# Designing an antibody Fv against a Vibrio DUF2492 protein

The target is a DUF2492 family protein from an unclassified Vibrio.

Target sequence: MAQQIHGHTVLDILSENSLTREELKSYLTEKYGKDVLFHTCQSEGLDFDTLFDFFISKQKVSCVAGKFSSCAANKCAH

Starting Fv, with heavy (H:) and light (L:) chains each numbered sequentially: VH: QVQLLESGAVLARPGTSVKISCKASGFTFTKYIYHWVKQRPGQGLEWIGGNHLPFGKTMYDPKFQGRVTITADTSTSTVFMELSSLRSEDTAVYYCARNDHYRLAYWGQGTLVTVSS VL: DIQMTQSPSSLSASVGDRVTITCKASQDVGFLLSWYQQKPEKAPKSLIYYTSMLADGVPSRFSGSGSGTDYTLTISSLQPEDFATYYCLQLSFDSSTFGGGTKVEIK

Folding the sequences together gives this model.
């Protein structure tokens, strides 16, 4: 696809919902297509798995028993 | 199937350098993070550094920074670790590993480096 | 940077025993705490990731728990094949630290 989704969209979903990685990936694929790409303040052209591993590595999300959630304080400024 | 194949054992003299390779197969090489781990004989595991290919970034434990260089060659699907100014305490097994779900999910077989005077 | 203090350094137990191994981090490492099993002359094997998630093919007698700075690996009923050394690992985007290891010997 020509356009990329900002990673904040993923964090916004998880601020309202507690989802497994698979549920979240399925939702994003259904909504934006299987070839959807993402960008952050620091990177672009990321597939979901690369984006989400980055969020995990920076602990922008948390995980309890395989379900992920986030809080607004973990989002990139601007 | 995911495989990481490391280069063979090395016997080296103090003050020289060694470059270890780790050839990846069974997946898209550029989508992953690769790590290097040291284990001295009878000792525990020690993280050396990693290469985050999707972001083009290399990370090092401060204890190894300055002596270790981690690189990759996408045309051969290979990650490298070069360790310079070898000392006797560098005698160890060196593992490469691929990240998955922020753990070291897949491991190479290990490369024994022996540094002897 | 982050130090991981793993205890005990070794233990002996009988088949069927409940075994508990702990890791204490020098600062909050969140949920990014994983556990590995290593047998002599072999590469480590992933057991637990995200603090409590079992890696594929790992028996359900293994479990992980913890948060903040205190983390635990539990083997609910020790088996002969569980003789090994166990390591915790904190792994983030730009840093990583192993615990010192716990050698489990079966009596």
């Amino acid at each position: 696809m020509a356009q990329q989704i900002h990673g904040h969209t993923v964090l916004d979903i998880l601020s309202e919902n507690s989802l497994t990685r698979e549920e979240l990936k399925s939702y994003l694929t259904e909504k934006y297509g299987k070839d959807v790409l993402f960008h952050t303040c620091q990177s672009e052209g990321l597939d979901f798995d690369t984006l989400f591993d980055f969020f995990i590595s920076k602990q922008k999300v948390s995980c309890v028993a395989g379900k992920f959630s986030s809080c607004a304080a973990n989002k990139c400024a601007h | 199937q995911v495989q990481l194949l490391e280069s063979g054992a090395v016997l080296a003299r103090p003050g020289t350098s060694v470059k270890i390779s780790c050839k990846a197969s069974g997946f898209t090489f550029t989508k992953y993070i690769y790590h290097w781990v040291k284990q001295r004989p009878g000792q525990g595991l020690e993280w050396i550094g990693g290469n985050h290919l999707p972001f083009g970034k290399t990370m090092y434990d401060p204890k190894f920074q300055g002596r270790v260089t981690i690189t990759a060659d996408t045309s051969t699907s290979t990650v490298f670790m070069e360790l310079s100014s070898l000392r006797s305490e560098d005698t160890a097994v060196y593992y490469c590993a691929r990240n998955d779900h922020y753990r070291l999910a897949y491991w190479g077989q290990g490369t024994l480096v022996t540094v002897s005077s | 940077d982050i130090q991981m203090t793993q205890s005990p350094s070794s233990l002996s137990a009988s088949v069927g025993d409940r075994v508990t191994i702990t890791c204490k981090a020098s600062q909050d490492v969140g949920f990014l705490l994983s556990w590995y099993q290593q047998k002599p002359e072999k590469a480590p094997k992933s057991l637990i990731y995200y603090t409590s998630m079992l890696a594929d093919g790992v028996p359900s007698r293994f479990s992980g728990s913890g948060s903040g700075t205190d983390y635990t690996l539990t083997i609910s009923s020790l088996q002969p094949e569980d003789f090994a050394t166990y390591y915790c690992l904190q792994l983030s985007f730009d840093s990583s630290t192993f615990g010192g290891g716990t050698k489990v010997e079966i009596k």

All structures here are modelled, and every statement about binding is a prediction rather than a measurement.

## The loops facing the target's helical surface

What happens when the starting Fv takes H:His52Phe, H:His101Gln and L:Phe93Met? By the model, the mutant is about as likely to bind, so the parent, the best design so far, stays. In CDR-L3, L:Met93 gains a backbone hydrogen bond to the target's Ser57 but gives up Phe54 and Lys58 (unprefixed residues are always the target's). H:Gln101 still meets Arg21, and H:Phe52 finds no steady partner.

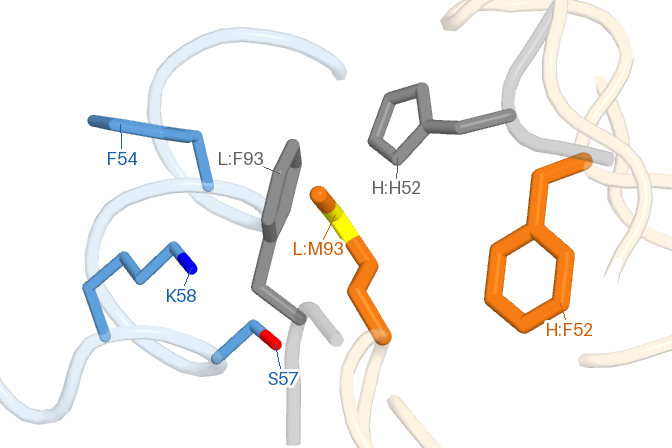
L:Phe93Met and H:His52Phe with Phe54, Ser57 and Lys58, showing old side chains in gray, new ones in orange and target residues in blue. Throughout, dashed lines are the polar contacts of just the one model drawn; the text goes by what most predictions agree on, which may be fewer bonds.

How do H:Phe55Gln, L:Ser92His and L:Phe93Asp fare? Binding becomes less likely in the model, which cannot place the mutant reliably, and the swaps are dropped. In the parent, H:Phe55 of CDR-H2 lies against Ser43, Leu46, Thr50 and Phe54. Making both phenylalanines polar probably sacrifices hydrophobic packing.

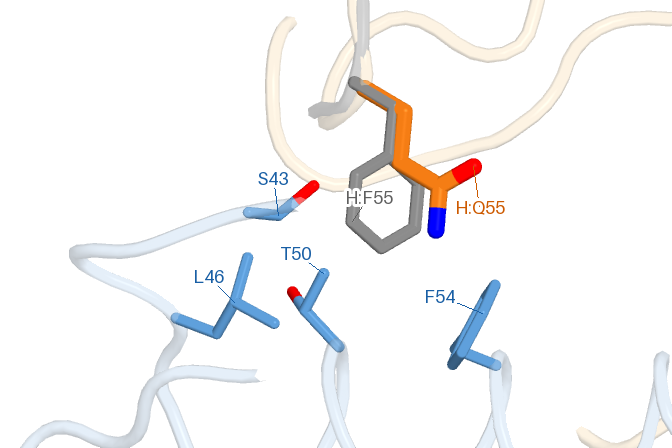
H:Phe55Gln, laid onto the parent's pose, with Ser43, Leu46, Thr50 and Phe54.

What about H:Phe55Leu, H:Tyr102Asn and L:Leu32Ile? This mutant is predicted to be less likely to bind and is discarded. No dependable pose emerges. All three original side chains rest on the target, L:Leu32 against Ile56, Ser57 and Gln59, so no single swap can be blamed.

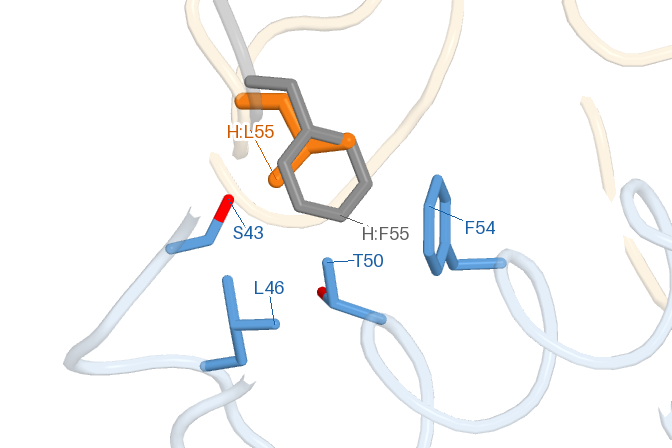
H:Phe55Leu with Ser43, Leu46, Thr50 and Phe54.

What do H:Lys57Glu, H:His101Gln and H:Tyr102Ser do together? The model finds this mutant more likely to bind, and it becomes the parent. CDR-H3 actually loosens: the tyrosine lay against Asp53, Ile56 and Ser57, whereas serine only grazes the last two. L:Phe93 gains a backbone hydrogen bond with Ser57, perhaps because less bulk lets the neighboring loop settle. H:Glu57 has no steady contact.

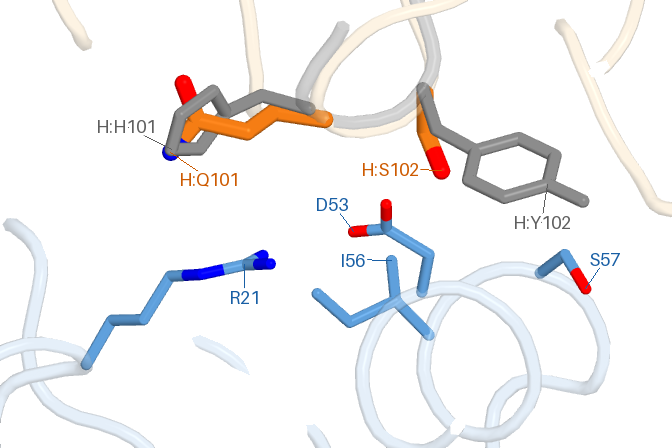
H:Tyr102Ser and H:His101Gln with Arg21, Asp53, Ile56 and Ser57.

Do H:Ile33Leu and H:Ser102Gly make a difference? The predicted chance of binding hardly moves, and the parent stays. Position H:33 has no steady partner, and glycine still brushes Ile56. Some light-chain contacts go, including L:Asp94's salt bridge with Lys58, at no evident cost.

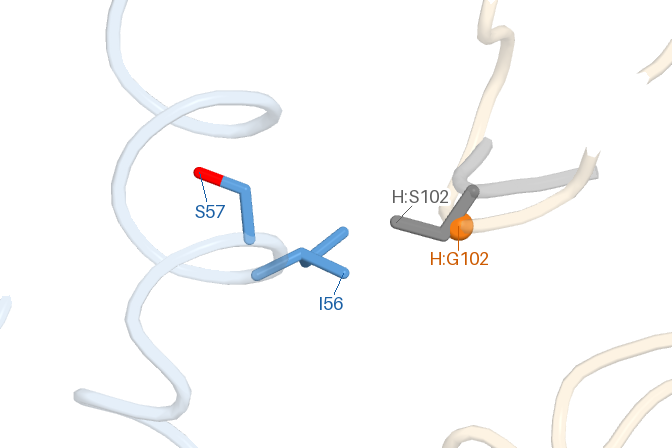
H:Ser102Gly with Ile56 and Ser57.

How does this parent take H:His52Phe with L:Phe93Met? The mutant is far less likely to bind, by the model, and is set aside. Without a trustworthy pose, the contacts offer no explanation. Both swaps were tolerated in the first mutant, so their effect seems to depend on the surrounding sequence.

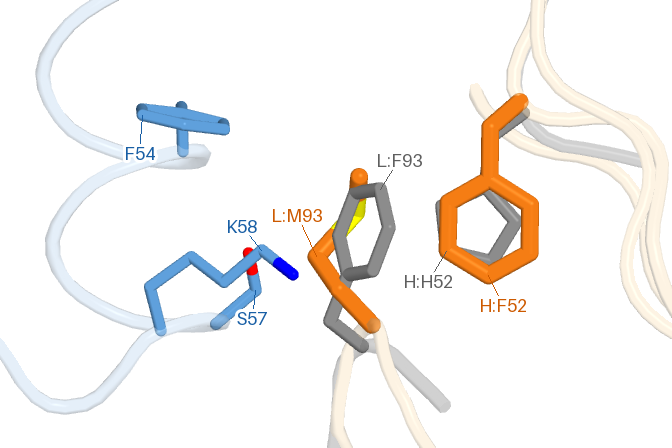
L:Phe93Met and H:His52Phe with Phe54, Ser57 and Lys58.

And if L:Phe93Met comes with H:Phe29Leu and H:Asn99Asp? Modelled binding becomes more likely, and all three carry forward. The flexible, hydrophobic methionine covers Phe54, Ser57 and Lys58 as the ring did, though without the backbone hydrogen bond. Neither heavy-chain position contacts the target steadily, yet H:Gln101 now rests on Arg21 and L:Phe31 engages Gln59, suggesting an indirect adjustment of the loops.

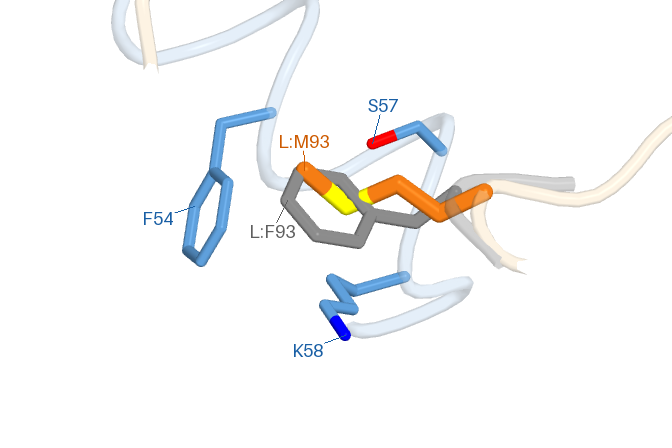
L:Phe93Met with Phe54, Ser57 and Lys58.

## CDR-H2 and the patch around Phe54

What comes of H:His52Phe, H:Pro54Ala and H:Ser102Gly? The resulting mutant is more likely to bind, according to the model, and takes over as parent. Where histidine had no steady partner, H:Phe52 lies against Thr50, Asp53 and Phe54. Proline only skimmed Thr50, but H:Ala54 hydrogen-bonds to Ser43 through its backbone, and H:Glu57 now forms a salt bridge with Lys58. Removing the rigid proline may let CDR-H2 seat better, offsetting some lost CDR-L1 contacts.

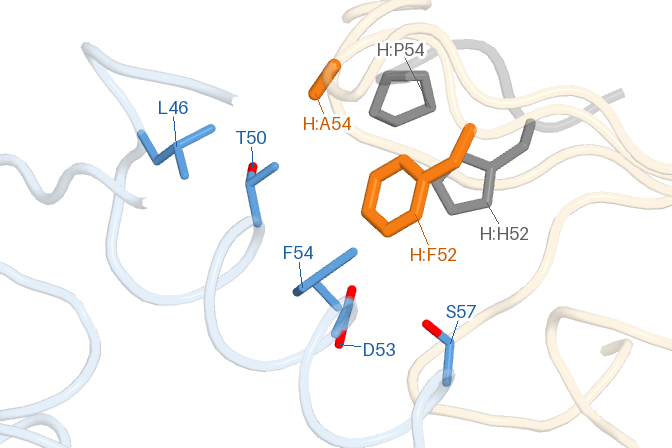
H:His52Phe and H:Pro54Ala with Thr50, Asp53 and Phe54.

How does the loop respond to H:Phe55Glu and H:Glu57Tyr? The model rates binding far less likely, so the parent stands. H:Glu55 hydrogen-bonds to Ser43 but loses Leu46 and brings a charge against Phe54. H:Tyr57 touches Lys58 but cannot form a salt bridge. The chemistry seems reversed from what these sites prefer: a ring at H:55 and an acid at H:57.

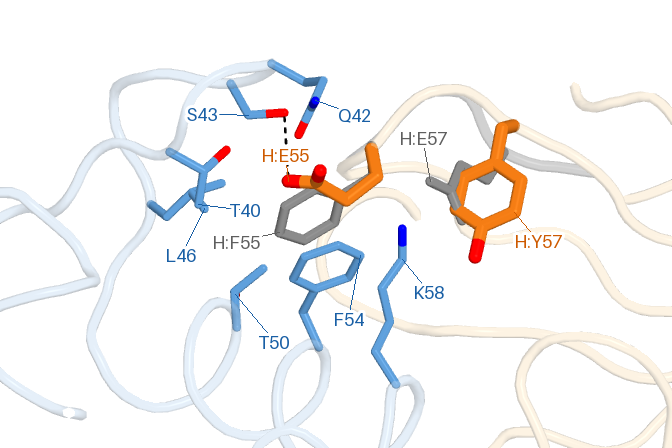
H:Phe55Glu and H:Glu57Tyr with Ser43, Leu46, Phe54 and Lys58.

## CDR-L1, CDR-L2 and the surface around Phe68

Where do H:Ala54Val and L:Leu32Tyr lead? They give a mutant that is much less likely to bind in the model, and neither is kept. No reliable pose results. Branched valine could disturb the backbone's approach to Ser43, or tyrosine could crowd the space that leucine fills beside Ile56 and Gln59.

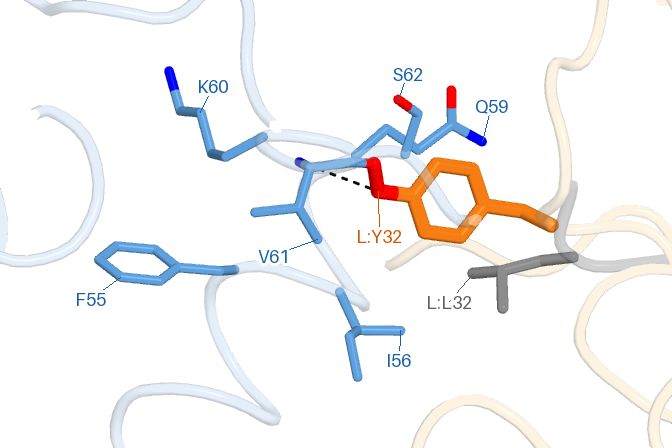
L:Leu32Tyr with Ile56, Gln59 and Val61.

What is the effect of H:Tyr34Ile with L:Val29Arg? The pair makes binding more likely, by the model, and both join the parent. Like valine, L:Arg29 hydrogen-bonds to Gln59 through its backbone, which needs no particular side chain. Position H:34 has no steady contact before or after, so the interface leaves this gain unexplained.

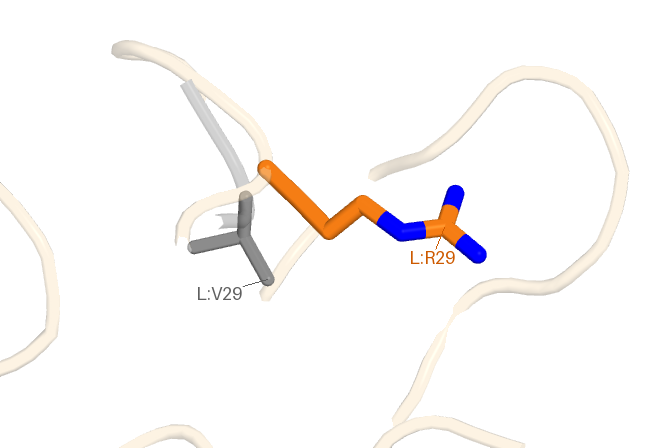
L:Val29Arg, with no target residue near enough to be drawn.

What follows from H:Glu57Phe, L:Phe31Met and L:Tyr50Leu? The mutant is predicted to be far less likely to bind and is dropped. L:Phe31 lay across Ser62, Cys63 and Phe68, but methionine holds none of them, and H:Phe57 forfeits the salt bridge to Lys58. Those losses are likelier culprits than L:Leu50, which keeps Cys63 and Phe68.

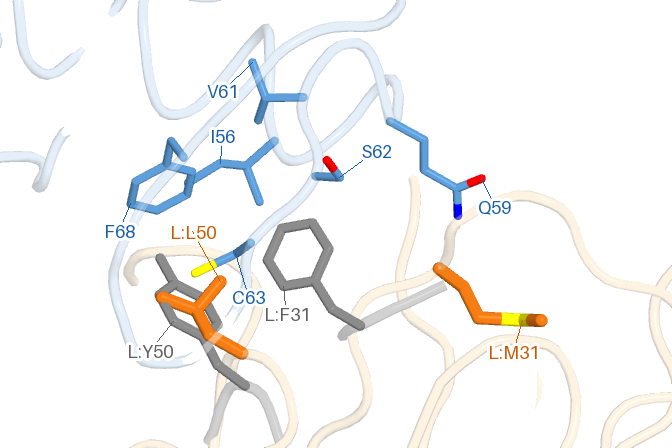
L:Tyr50Leu and L:Phe31Met with Ser62, Cys63 and Phe68.

How do H:Ile33Leu and L:Ala55Asp turn out? The model judges the mutant more likely to bind, making it the new parent. Leucine grazes Ser57 just as isoleucine did, and L:55 in CDR-L2 has no steady partner either way. The contacts do not show why this helps.

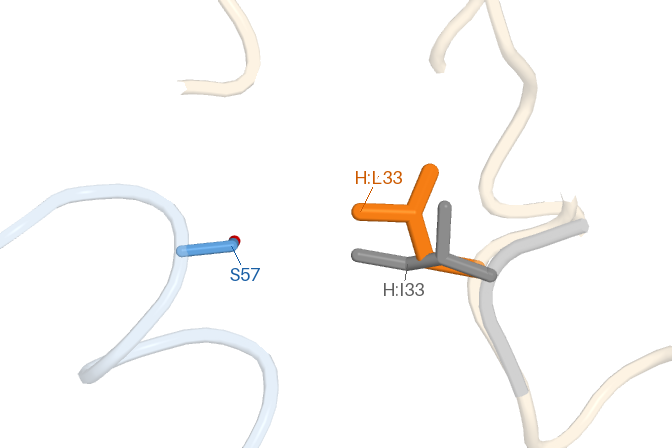
H:Ile33Leu with Ser57.

## The loops around Ser57 and Gln59

Does anything change with L:Ser52Asp and L:Ser92Thr? By the model, binding is about as likely as before, and the parent remains. L:Asp52 makes no steady contact, while threonine's extra methyl group adds only a faint touch on Ser57 to the existing one on Gln59.

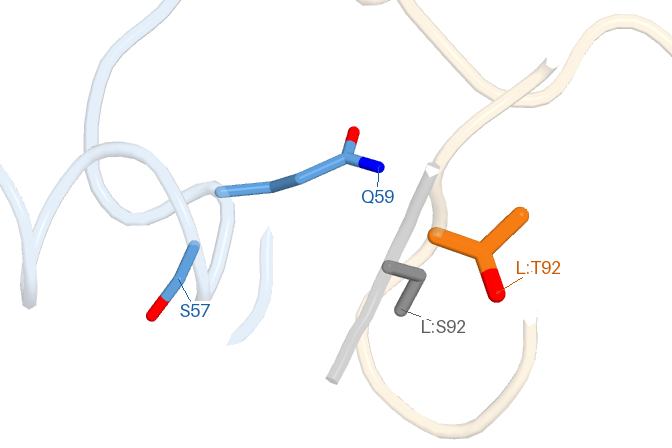
L:Ser92Thr with Ser57 and Gln59.

What if H:Thr28Asn accompanies L:Ser52Asp and L:Ser92Thr? The predicted likelihood of binding is essentially level with the parent's, so none is adopted. H:28 in CDR-H1 has no steady partner as either residue, and L:Thr92 again just skims the target.

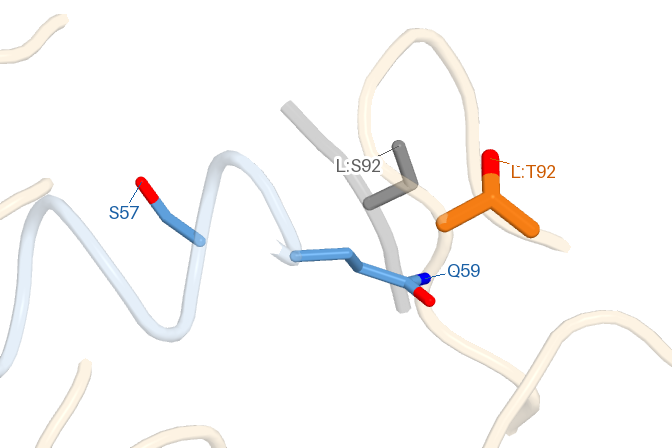
L:Ser92Thr beside Ser57 and Gln59.

What do H:Phe52Met, L:Gly30Lys and L:Leu91Ile bring? Binding is far less likely, by the model, and the parent is retained. The mutant cannot be placed with confidence. It loses the ring against Thr50, Asp53 and Phe54, and adds a long lysine where glycine sat close to Gln59; either could matter.

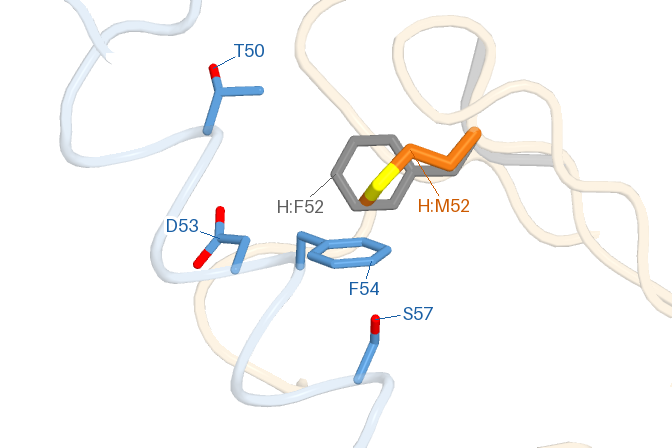
H:Phe52Met with Thr50, Asp53, Phe54 and Ser57.

How do H:Leu33Ile, L:Gly30Leu and L:Tyr50Phe compare? The model makes this mutant much less likely to bind, and it is discarded. Locally it looks richer: L:Leu30 rests on Gln59 and hydrogen-bonds to it, and L:Phe50 adds Ile56. But L:Arg29 loses its bond to Gln59, H:Phe52 loses Asp53, and H:Phe55 loses Thr50. Bulk at L:30 may shift the whole Fv, though the swaps cannot be separated.

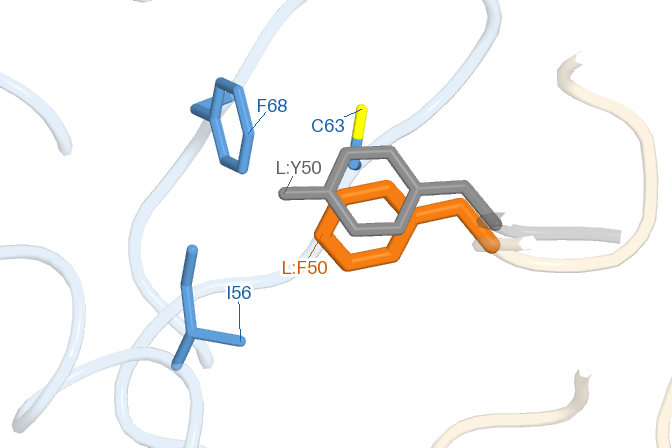
L:Tyr50Phe with Ile56, Cys63 and Phe68.

## The whole interface

The best design is the parent formed by adding H:Ile33Leu and L:Ala55Asp. It has a confidently modelled interface and is predicted to be far more likely to bind than the starting Fv.

Its sequence: VH: QVQLLESGAVLARPGTSVKISCKASGFTLTKYLIHWVKQRPGQGLEWIGGNFLAFGETMYDPKFQGRVTITADTSTSTVFMELSSLRSEDTAVYYCARDDQGRLAYWGQGTLVTVSS VL: DIQMTQSPSSLSASVGDRVTITCKASQDRGFLLSWYQQKPEKAPKSLIYYTSMLDDGVPSRFSGSGSGTDYTLTISSLQPEDFATYYCLQLSMDSSTFGGGTKVEIK

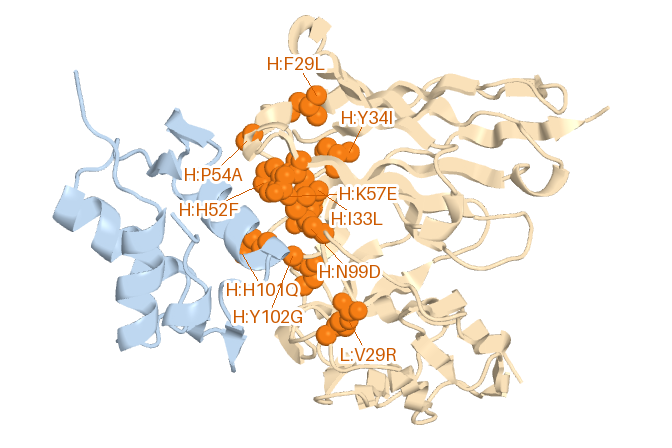
The final complex, with the target pale blue, the Fv pale orange and side chains that differ from the start as orange spheres.

The predictions favor aromatic cover on two patches: H:Phe52 and H:Phe55 over Leu46, Thr50 and Phe54, and L:Phe31 with L:Tyr50 over Cys63 and Phe68. Between them, the medium-sized hydrophobic L:Leu32 meets Ile56 and L:Met93 meets Ser57 and Lys58. Opposite charges pair H:Lys31 with Asp47 and H:Glu57 with Lys58, while H:Gln101 rests on Arg21. The backbones of H:Ala54 and L:Arg29 supply hydrogen bonds to Ser43 and Gln59.

The model also leans toward small residues at H:54, H:102 and L:30. It disfavors mutants that replace the rings at H:52, H:55 or L:31, remove the acid at H:57, or reshape L:32. Because every swap came with others, these preferences are inferences that may shift with the surrounding sequence.